How does a small protein hold on to a surface where greasy and charged side chains lie side by side? It has to cover the former without stranding the latter away from water or a partner. That is the problem posed by our target, an RNA polymerase sigma-70 region 4 domain-containing protein from Micrococcales. All the structures and effects you will meet here are computed, and none rests on a binding measurement.

Here is the target: MSTIDSPTMEELRRLRSRRSVTDLSYQRVLRALAGEMTQSEIAAQLHVTQSAVSQALKTARNVEEVRPGFSGASPYEIAQRYAAGELDRERALDELVRWPYDAIARSDGYDALIVDEPATHTLEEVVRAYREGLIDQDMYVAVGRALRSSSA

And here is our starting design, a 92-residue minibinder: MSKRQLKQIVLREFIKILSKEDDSPEEQYELMVKLIEKAIEKDPENKEYYEKVLEYVEKKYKKFKEKYGDDATAEDFYEFAFIYIADIADEL

Co-folded model of the target and the binder:
């Protein structure tokens, strides 16, 4: 028997994604405020220590800015925001299809894996999002179909 | 290298192969096989994993040919393979 309040793995994945993207948003806002206020002023208003603010800013330093025209800094973050319920399906699909994926270098075997520099924000992030359940199979295939069609 | 890292590298390289717009489905399949065979030579410690990947890729290509026949396009293979490369991480 199931009720509307029974927990599901789908809800757990949604909540996990929501926690993640909320942390990213918090870190970006904190970093922006630190450009306008001292850490002591921020700490006072949050009722935490200045040392806690300093540590949070160290972590926030590594957070990539949201890309203009998109809802996240990467295809993976866009998928997280979709899974979190911040984006509807149409918006998420549009953004994932429009993302300017970095070119993937050609390879001719294992040696290319060793010398390949890390590319940022490749189509692999869409595969990862699908593998982690952030987008379903129908959405994953739709992204792939659209990207293949646009490469003519 | 951890098993997770191996899966990530294989997945990334398969995506690179599928992105070769001028290659036919057979050429892309052959490049996937060549990649794994070369990986076995270069990294025999993980031979068991690579052999599983190779068996899976061969099985999926056979199913692709059965479904689409000799008239299959690169677009057909791209869409078909896009699903199965994600399954590699989940099934192996």

The binder mainly presents two helices. Helix 1 lies against the target's I104, L113, L123 and V127, while helix 4 runs along its Y130, R131, Y140, R145 and R148. At each step, a script alters the best design so far, and we compare the result with that design.

We begin with F82L/A89Y, which gives a predicted gain. Both positions are on helix 4. Leucine keeps the phenylalanine's contact and backbone hydrogen bond with the target's Y140, though it lets go of G144. At 89, an alanine that hardly reached the target's R131 becomes a tyrosine that rests against it. The ring may cover surface that a methyl group leaves bare, but we cannot divide the credit. We carry both changes forward.

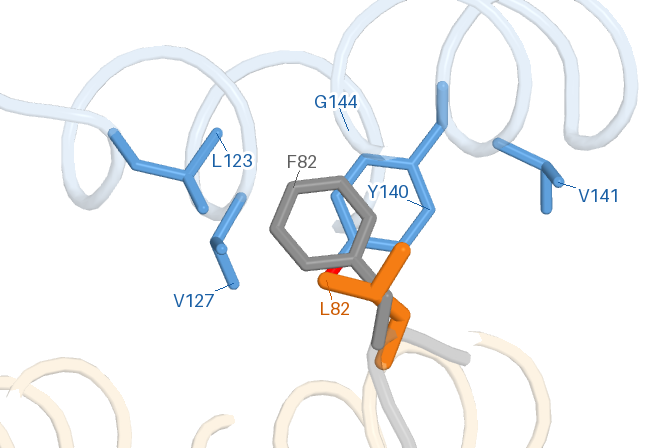
F82L near the target's Y140 and G144, with the old side chain in gray, the new one in orange and target residues in blue. Each close-up shows one of several predicted models, with close polar atoms joined by dashes; a bond that most other predictions lack is treated as absent in the text.

Next comes L82F/Y89F, and computed binding goes down. The restored phenylalanine at 82 reaches the target's L123 and G144 as well as Y140, while the ring at 89, stripped of its hydroxyl, moves from R131 to E124 and V127. Notice that touching more residues does not guarantee a better result. Either change could be responsible, and we keep L82 and Y89.

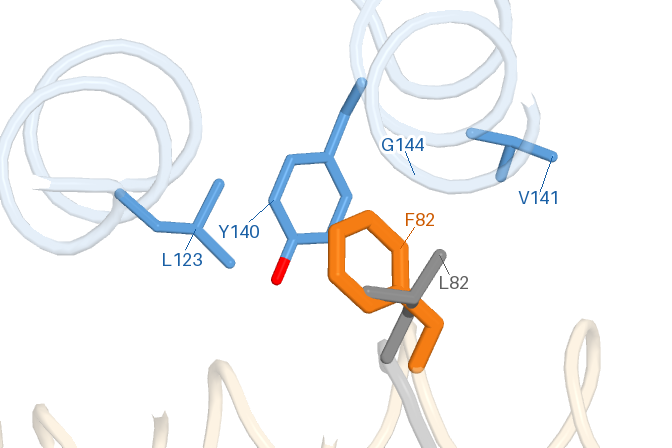
L82F beside the target's L123, Y140 and G144.

L11V, on helix 1, ranks about the same. Valine meets the target's E124 and V127 just as leucine does, so a slightly smaller aliphatic group seems to suffice. With nothing gained, leucine stays.

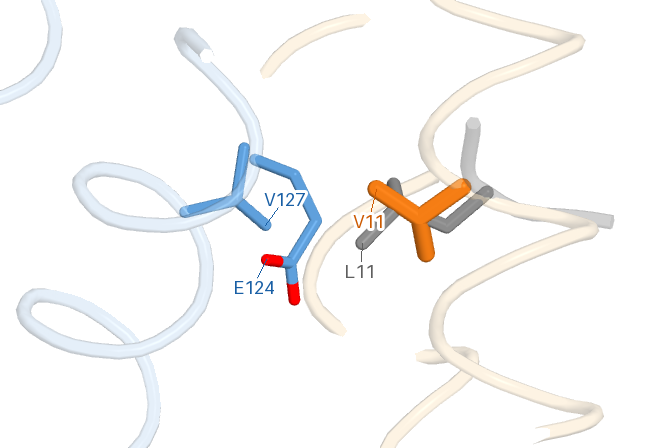
L11V next to the target's E124 and V127.

With M1W/L31I, predicted binding is essentially unchanged. At the binder's N-terminus, methionine only grazes the target's L113, whereas tryptophan spreads over L113, I114 and V115. Position 31, on helix 2, stays off the target with either residue. Perhaps a mobile chain end gains little from being pinned down. Neither change is kept.

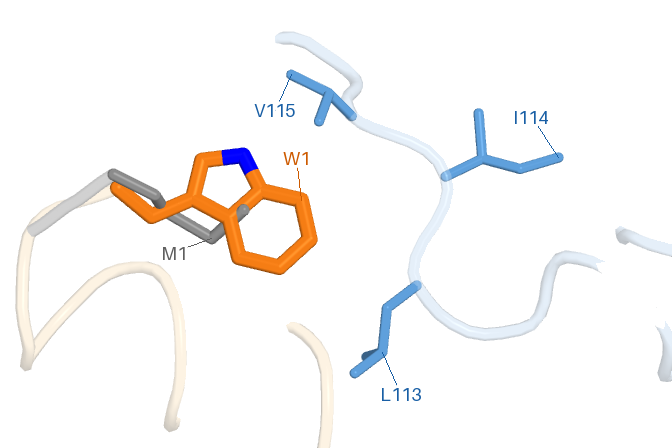
M1W with the target's L113, I114 and V115, the old binder overlaid on the new pose.

A86G underperforms in silico. The alanine, on helix 4, sets its methyl group against the target's Y130. Glycine gives that up, though its backbone hydrogen-bonds to R131. The likely costs are a small unfilled space and a less stable helix, so we retain alanine.

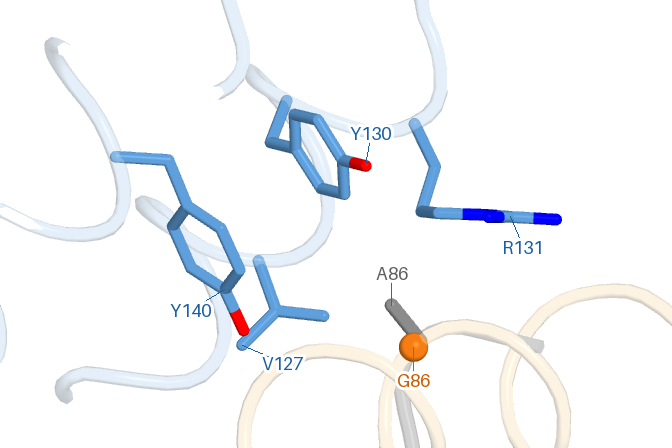
A86G amid the target's Y130, R131 and Y140.

For L11Y/K34V, the result is a predicted loss, and the complex can no longer be modelled reliably. Beforehand, L11 lies against the target's E124 and V127, while K34 on helix 2 makes no lasting contact. A spot that accepts leucine or valine may be too tight for tyrosine, although valine at 34 could also unsettle the binder's helix. We drop the pair.

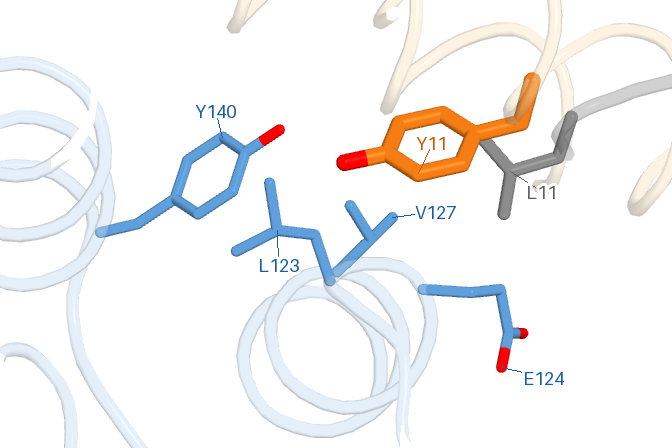
L11Y in the neighborhood of the target's L123, E124 and V127.

Now take A86I, which ranks far worse. Alanine's contact with the target's Y130 gives way to an uncertain binding arrangement, so we have no new contacts to read. Isoleucine is bulky and branches close to the backbone, and may simply not fit. Taken with the glycine result, this suggests room for a methyl group and little more. Alanine stays.

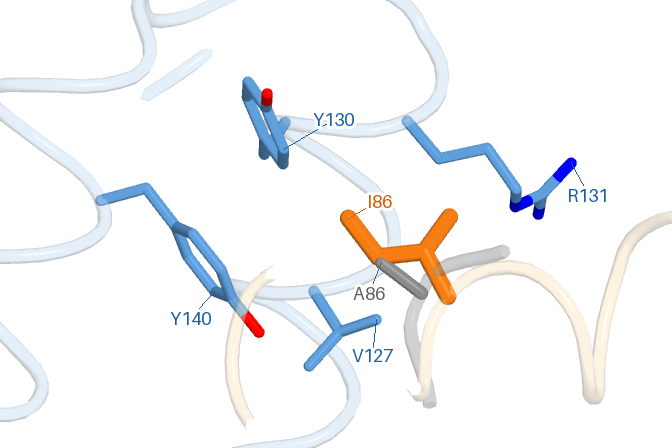
A86I with the target's V127, Y130, R131 and Y140.

K16R is predicted to strengthen binding. On helix 1, lysine leans on the target's I104, whereas arginine lies against R106. Two positive side chains may seem odd partners, but flat guanidinium groups can stack. Elsewhere, the binder's A39 meets the target's Y110, and its E91 forms a salt bridge with R131, so part of the benefit may be indirect. R16 joins the best design so far.

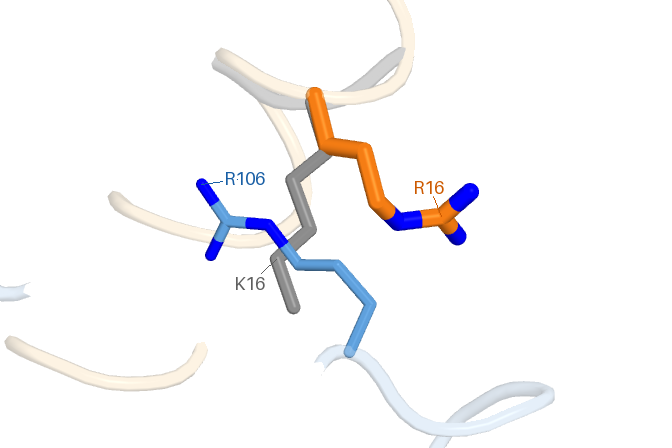
K16R and the target's R106, with the old binder superposed on the new pose.

We turn to A86W/D87Y, and computed binding falls steeply, leaving no trustworthy model of the complex. Going in, the binder's A86 nestles among the target's Y130, R131 and Y140, and its D87 forms a salt bridge with R131. Tryptophan probably overfills the space, as isoleucine appears to, but tyrosine also removes a matching charge. We cannot separate these effects, and we discard both changes.

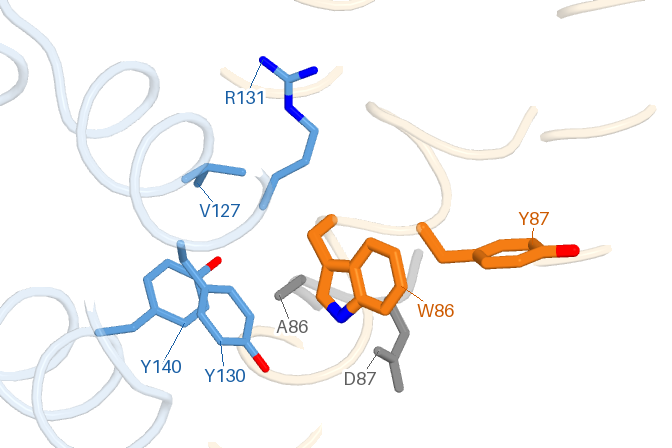
A86W/D87Y by the target's Y130, R131 and Y140.

E79S is predicted to weaken binding. This helix 4 glutamate does double duty, lying along the target's V141 and R145 while forming a salt bridge with the arginine. Serine manages only a hydrogen bond to R145, and the binder's contacts through R16 and A39 fade too. Length and negative charge both seem useful here, so E79 remains.

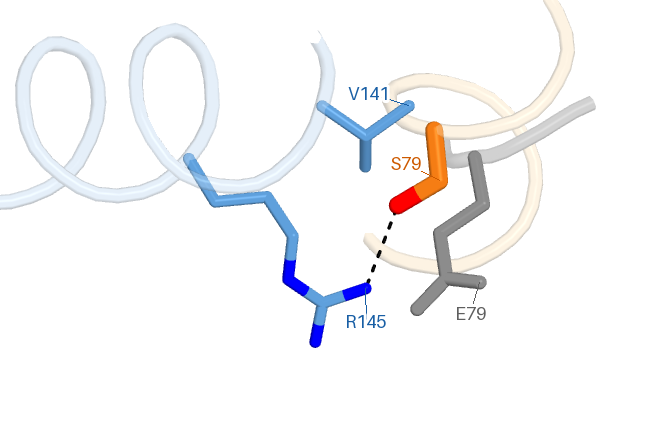
E79S facing the target's V141 and R145.

The pair R4D/D90Q ranks worse. Position 4, on helix 1, has no stable partner on the target before or after. On helix 4, glutamine at 90 still touches the target's R131 but cannot reproduce aspartate's salt bridge. That lost pairing is the plausible cause, though the charge reversal at 4 may contribute. We keep neither.

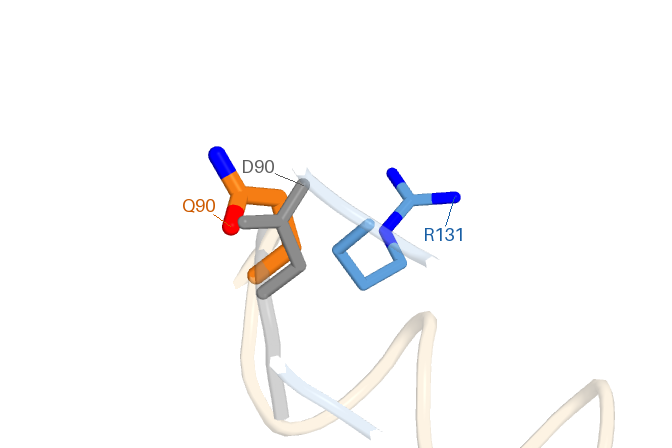
D90Q alongside the target's R131.

On making L18E/E75D, we see computed binding go down. Leucine 18 on helix 1 only brushes the target's R148, and glutamate there finds no consistent partner. Aspartate at 75, on helix 4, forms salt bridges with R145 and R148, which the old glutamate scarcely reaches. But the binder shifts on the target, and its D87 parts from R131. New salt bridges may not pay for disturbing the rest of the interface, and the pair is set aside.

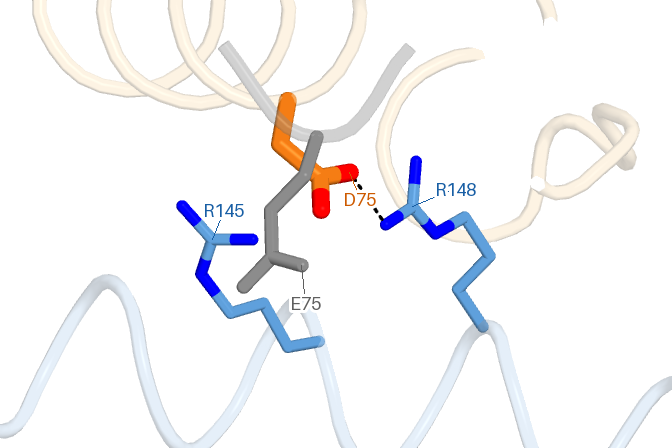
E75D with the target's R145 and R148.

A39M/I85W underperforms in silico. On helix 2, position 39 trades alanine's contact with the target's Y110 for methionine's with L113, and the binder's I9 loses its own hold on L113. On helix 4, isoleucine 85 skims the target's Y140, while tryptophan finds no regular contact. The added bulk seems to rearrange the interface without improving it, so we leave both out.

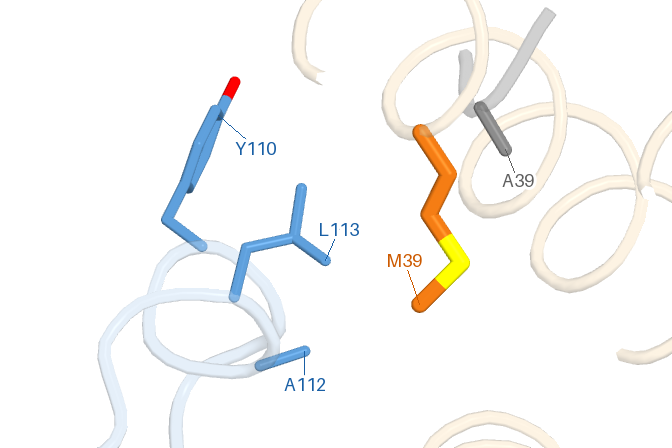
A39M near the target's Y110 and L113.

L6Y/I9L, both on helix 1, brings a predicted loss. Position 6 stays clear of the target, and leucine at 9 touches the target's L113 as isoleucine does. These local contacts do not explain the result. Farther off, the binder's A39 and K42 leave the target's Y110, and its E91 loses the bridge to R131, which may matter more. L6 and I9 stay.

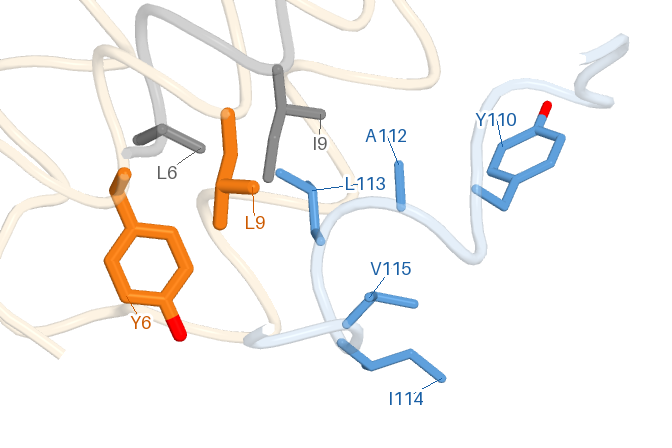
L6Y/I9L around the target's Y110, L113 and V115.

Then we have Q8R/R12Y, again on helix 1, and it outperforms the best design so far in silico. Arginine at 8 turns glutamine's hydrogen bond with the target's E124 into a salt bridge. At 12, the old arginine makes only glancing contact with I104, A112 and V115. Tyrosine settles against I104, T122 and E124 and hydrogen-bonds to the latter two. A ring with a polar tip seems well suited to this mixed patch, though either change may supply the gain. We adopt both.

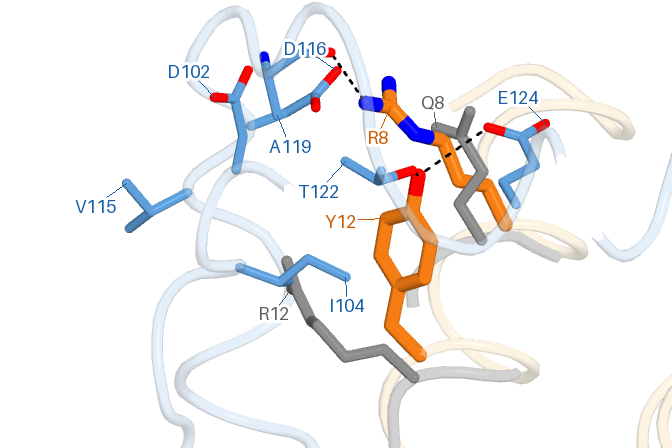
Q8R/R12Y with the target's I104, T122 and E124.

Y12R/I36V produces a large predicted loss. Arginine gives up the tyrosine's contacts with the target's I104, T122 and E124, and hydrogen-bonds to the backbone of A112 instead. Position 36, on helix 2, is away from the target in both designs. Suspicion falls on position 12, although valine could affect the binder's fold. The pair is rejected.

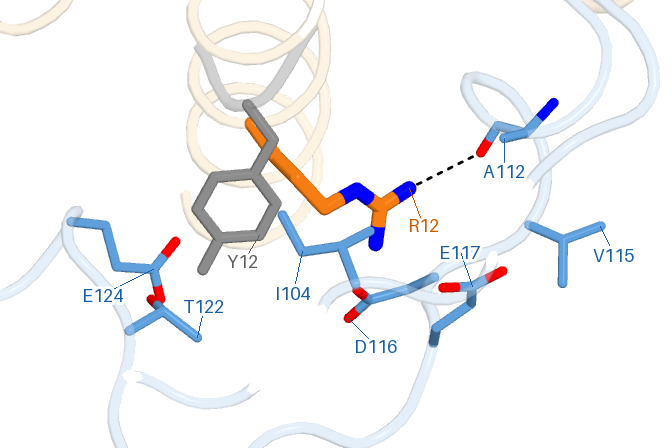
Y12R among the target's I104, A112, T122 and E124.

With Y12R/D22A, the design ranks far worse. This time arginine touches the target's I104 and forms a salt bridge with E117, but the hydrogen bonds to T122 and E124 are again missing. Loop position 22 does not engage the target either way. Since the same large loss appears with different companion changes, we can reasonably infer that tyrosine matters at 12, and we hold on to it.

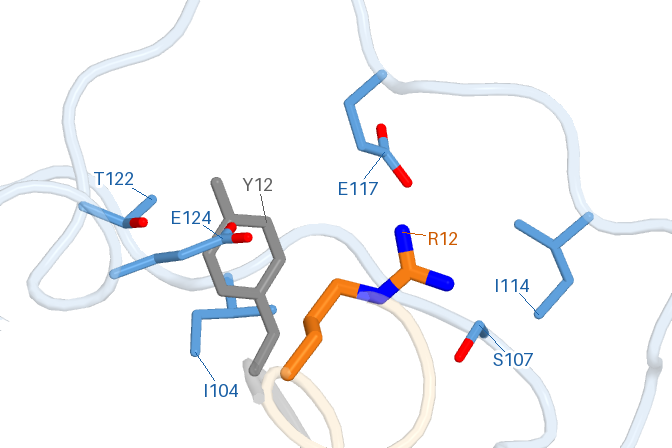
Y12R with the target's I104, E117, T122 and E124.

So the best design overall carries Q8R/R12Y/K16R/F82L/A89Y. It ranks far better than the start, and its interface is predicted with confidence.

Its sequence is: MSKRQLKRIVLYEFIRILSKEDDSPEEQYELMVKLIEKAIEKDPENKEYYEKVLEYVEKKYKKFKEKYGDDATAEDFYEFALIYIADIYDEL

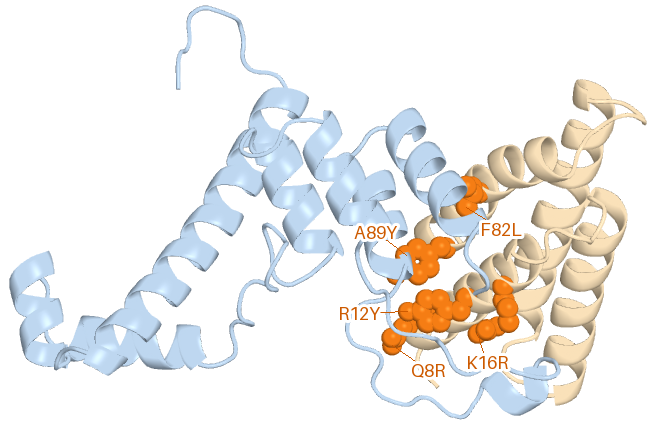
The whole final complex, with the target in pale blue, the binder in pale orange and side chains that differ from the start as orange spheres.

What, then, does this target want from a binder? On helix 1, the predictions favor tyrosine at 12, covering the target's I104 and hydrogen-bonding to T122 and E124. They favor arginine at 16 against R106, and a modest aliphatic residue at 11 against V127. Arginine at 8 complements E124, though it is never tested alone.

On helix 4, they favor alanine at 86 and acidic residues facing the target's arginines: E79 for R145 and, on less direct evidence, D87 and D90 for R131. Leucine at 82 against Y140 and tyrosine at 89 along E124, V127 and R128 are supported as a pair.

The predictions argue against glycine or bulk at 86, against trading Y12 for arginine, against neutralizing those acids, and probably against a large ring at 11. Above all, they favor side chains that fit the available space and preserve neighboring interactions over those that merely add contacts.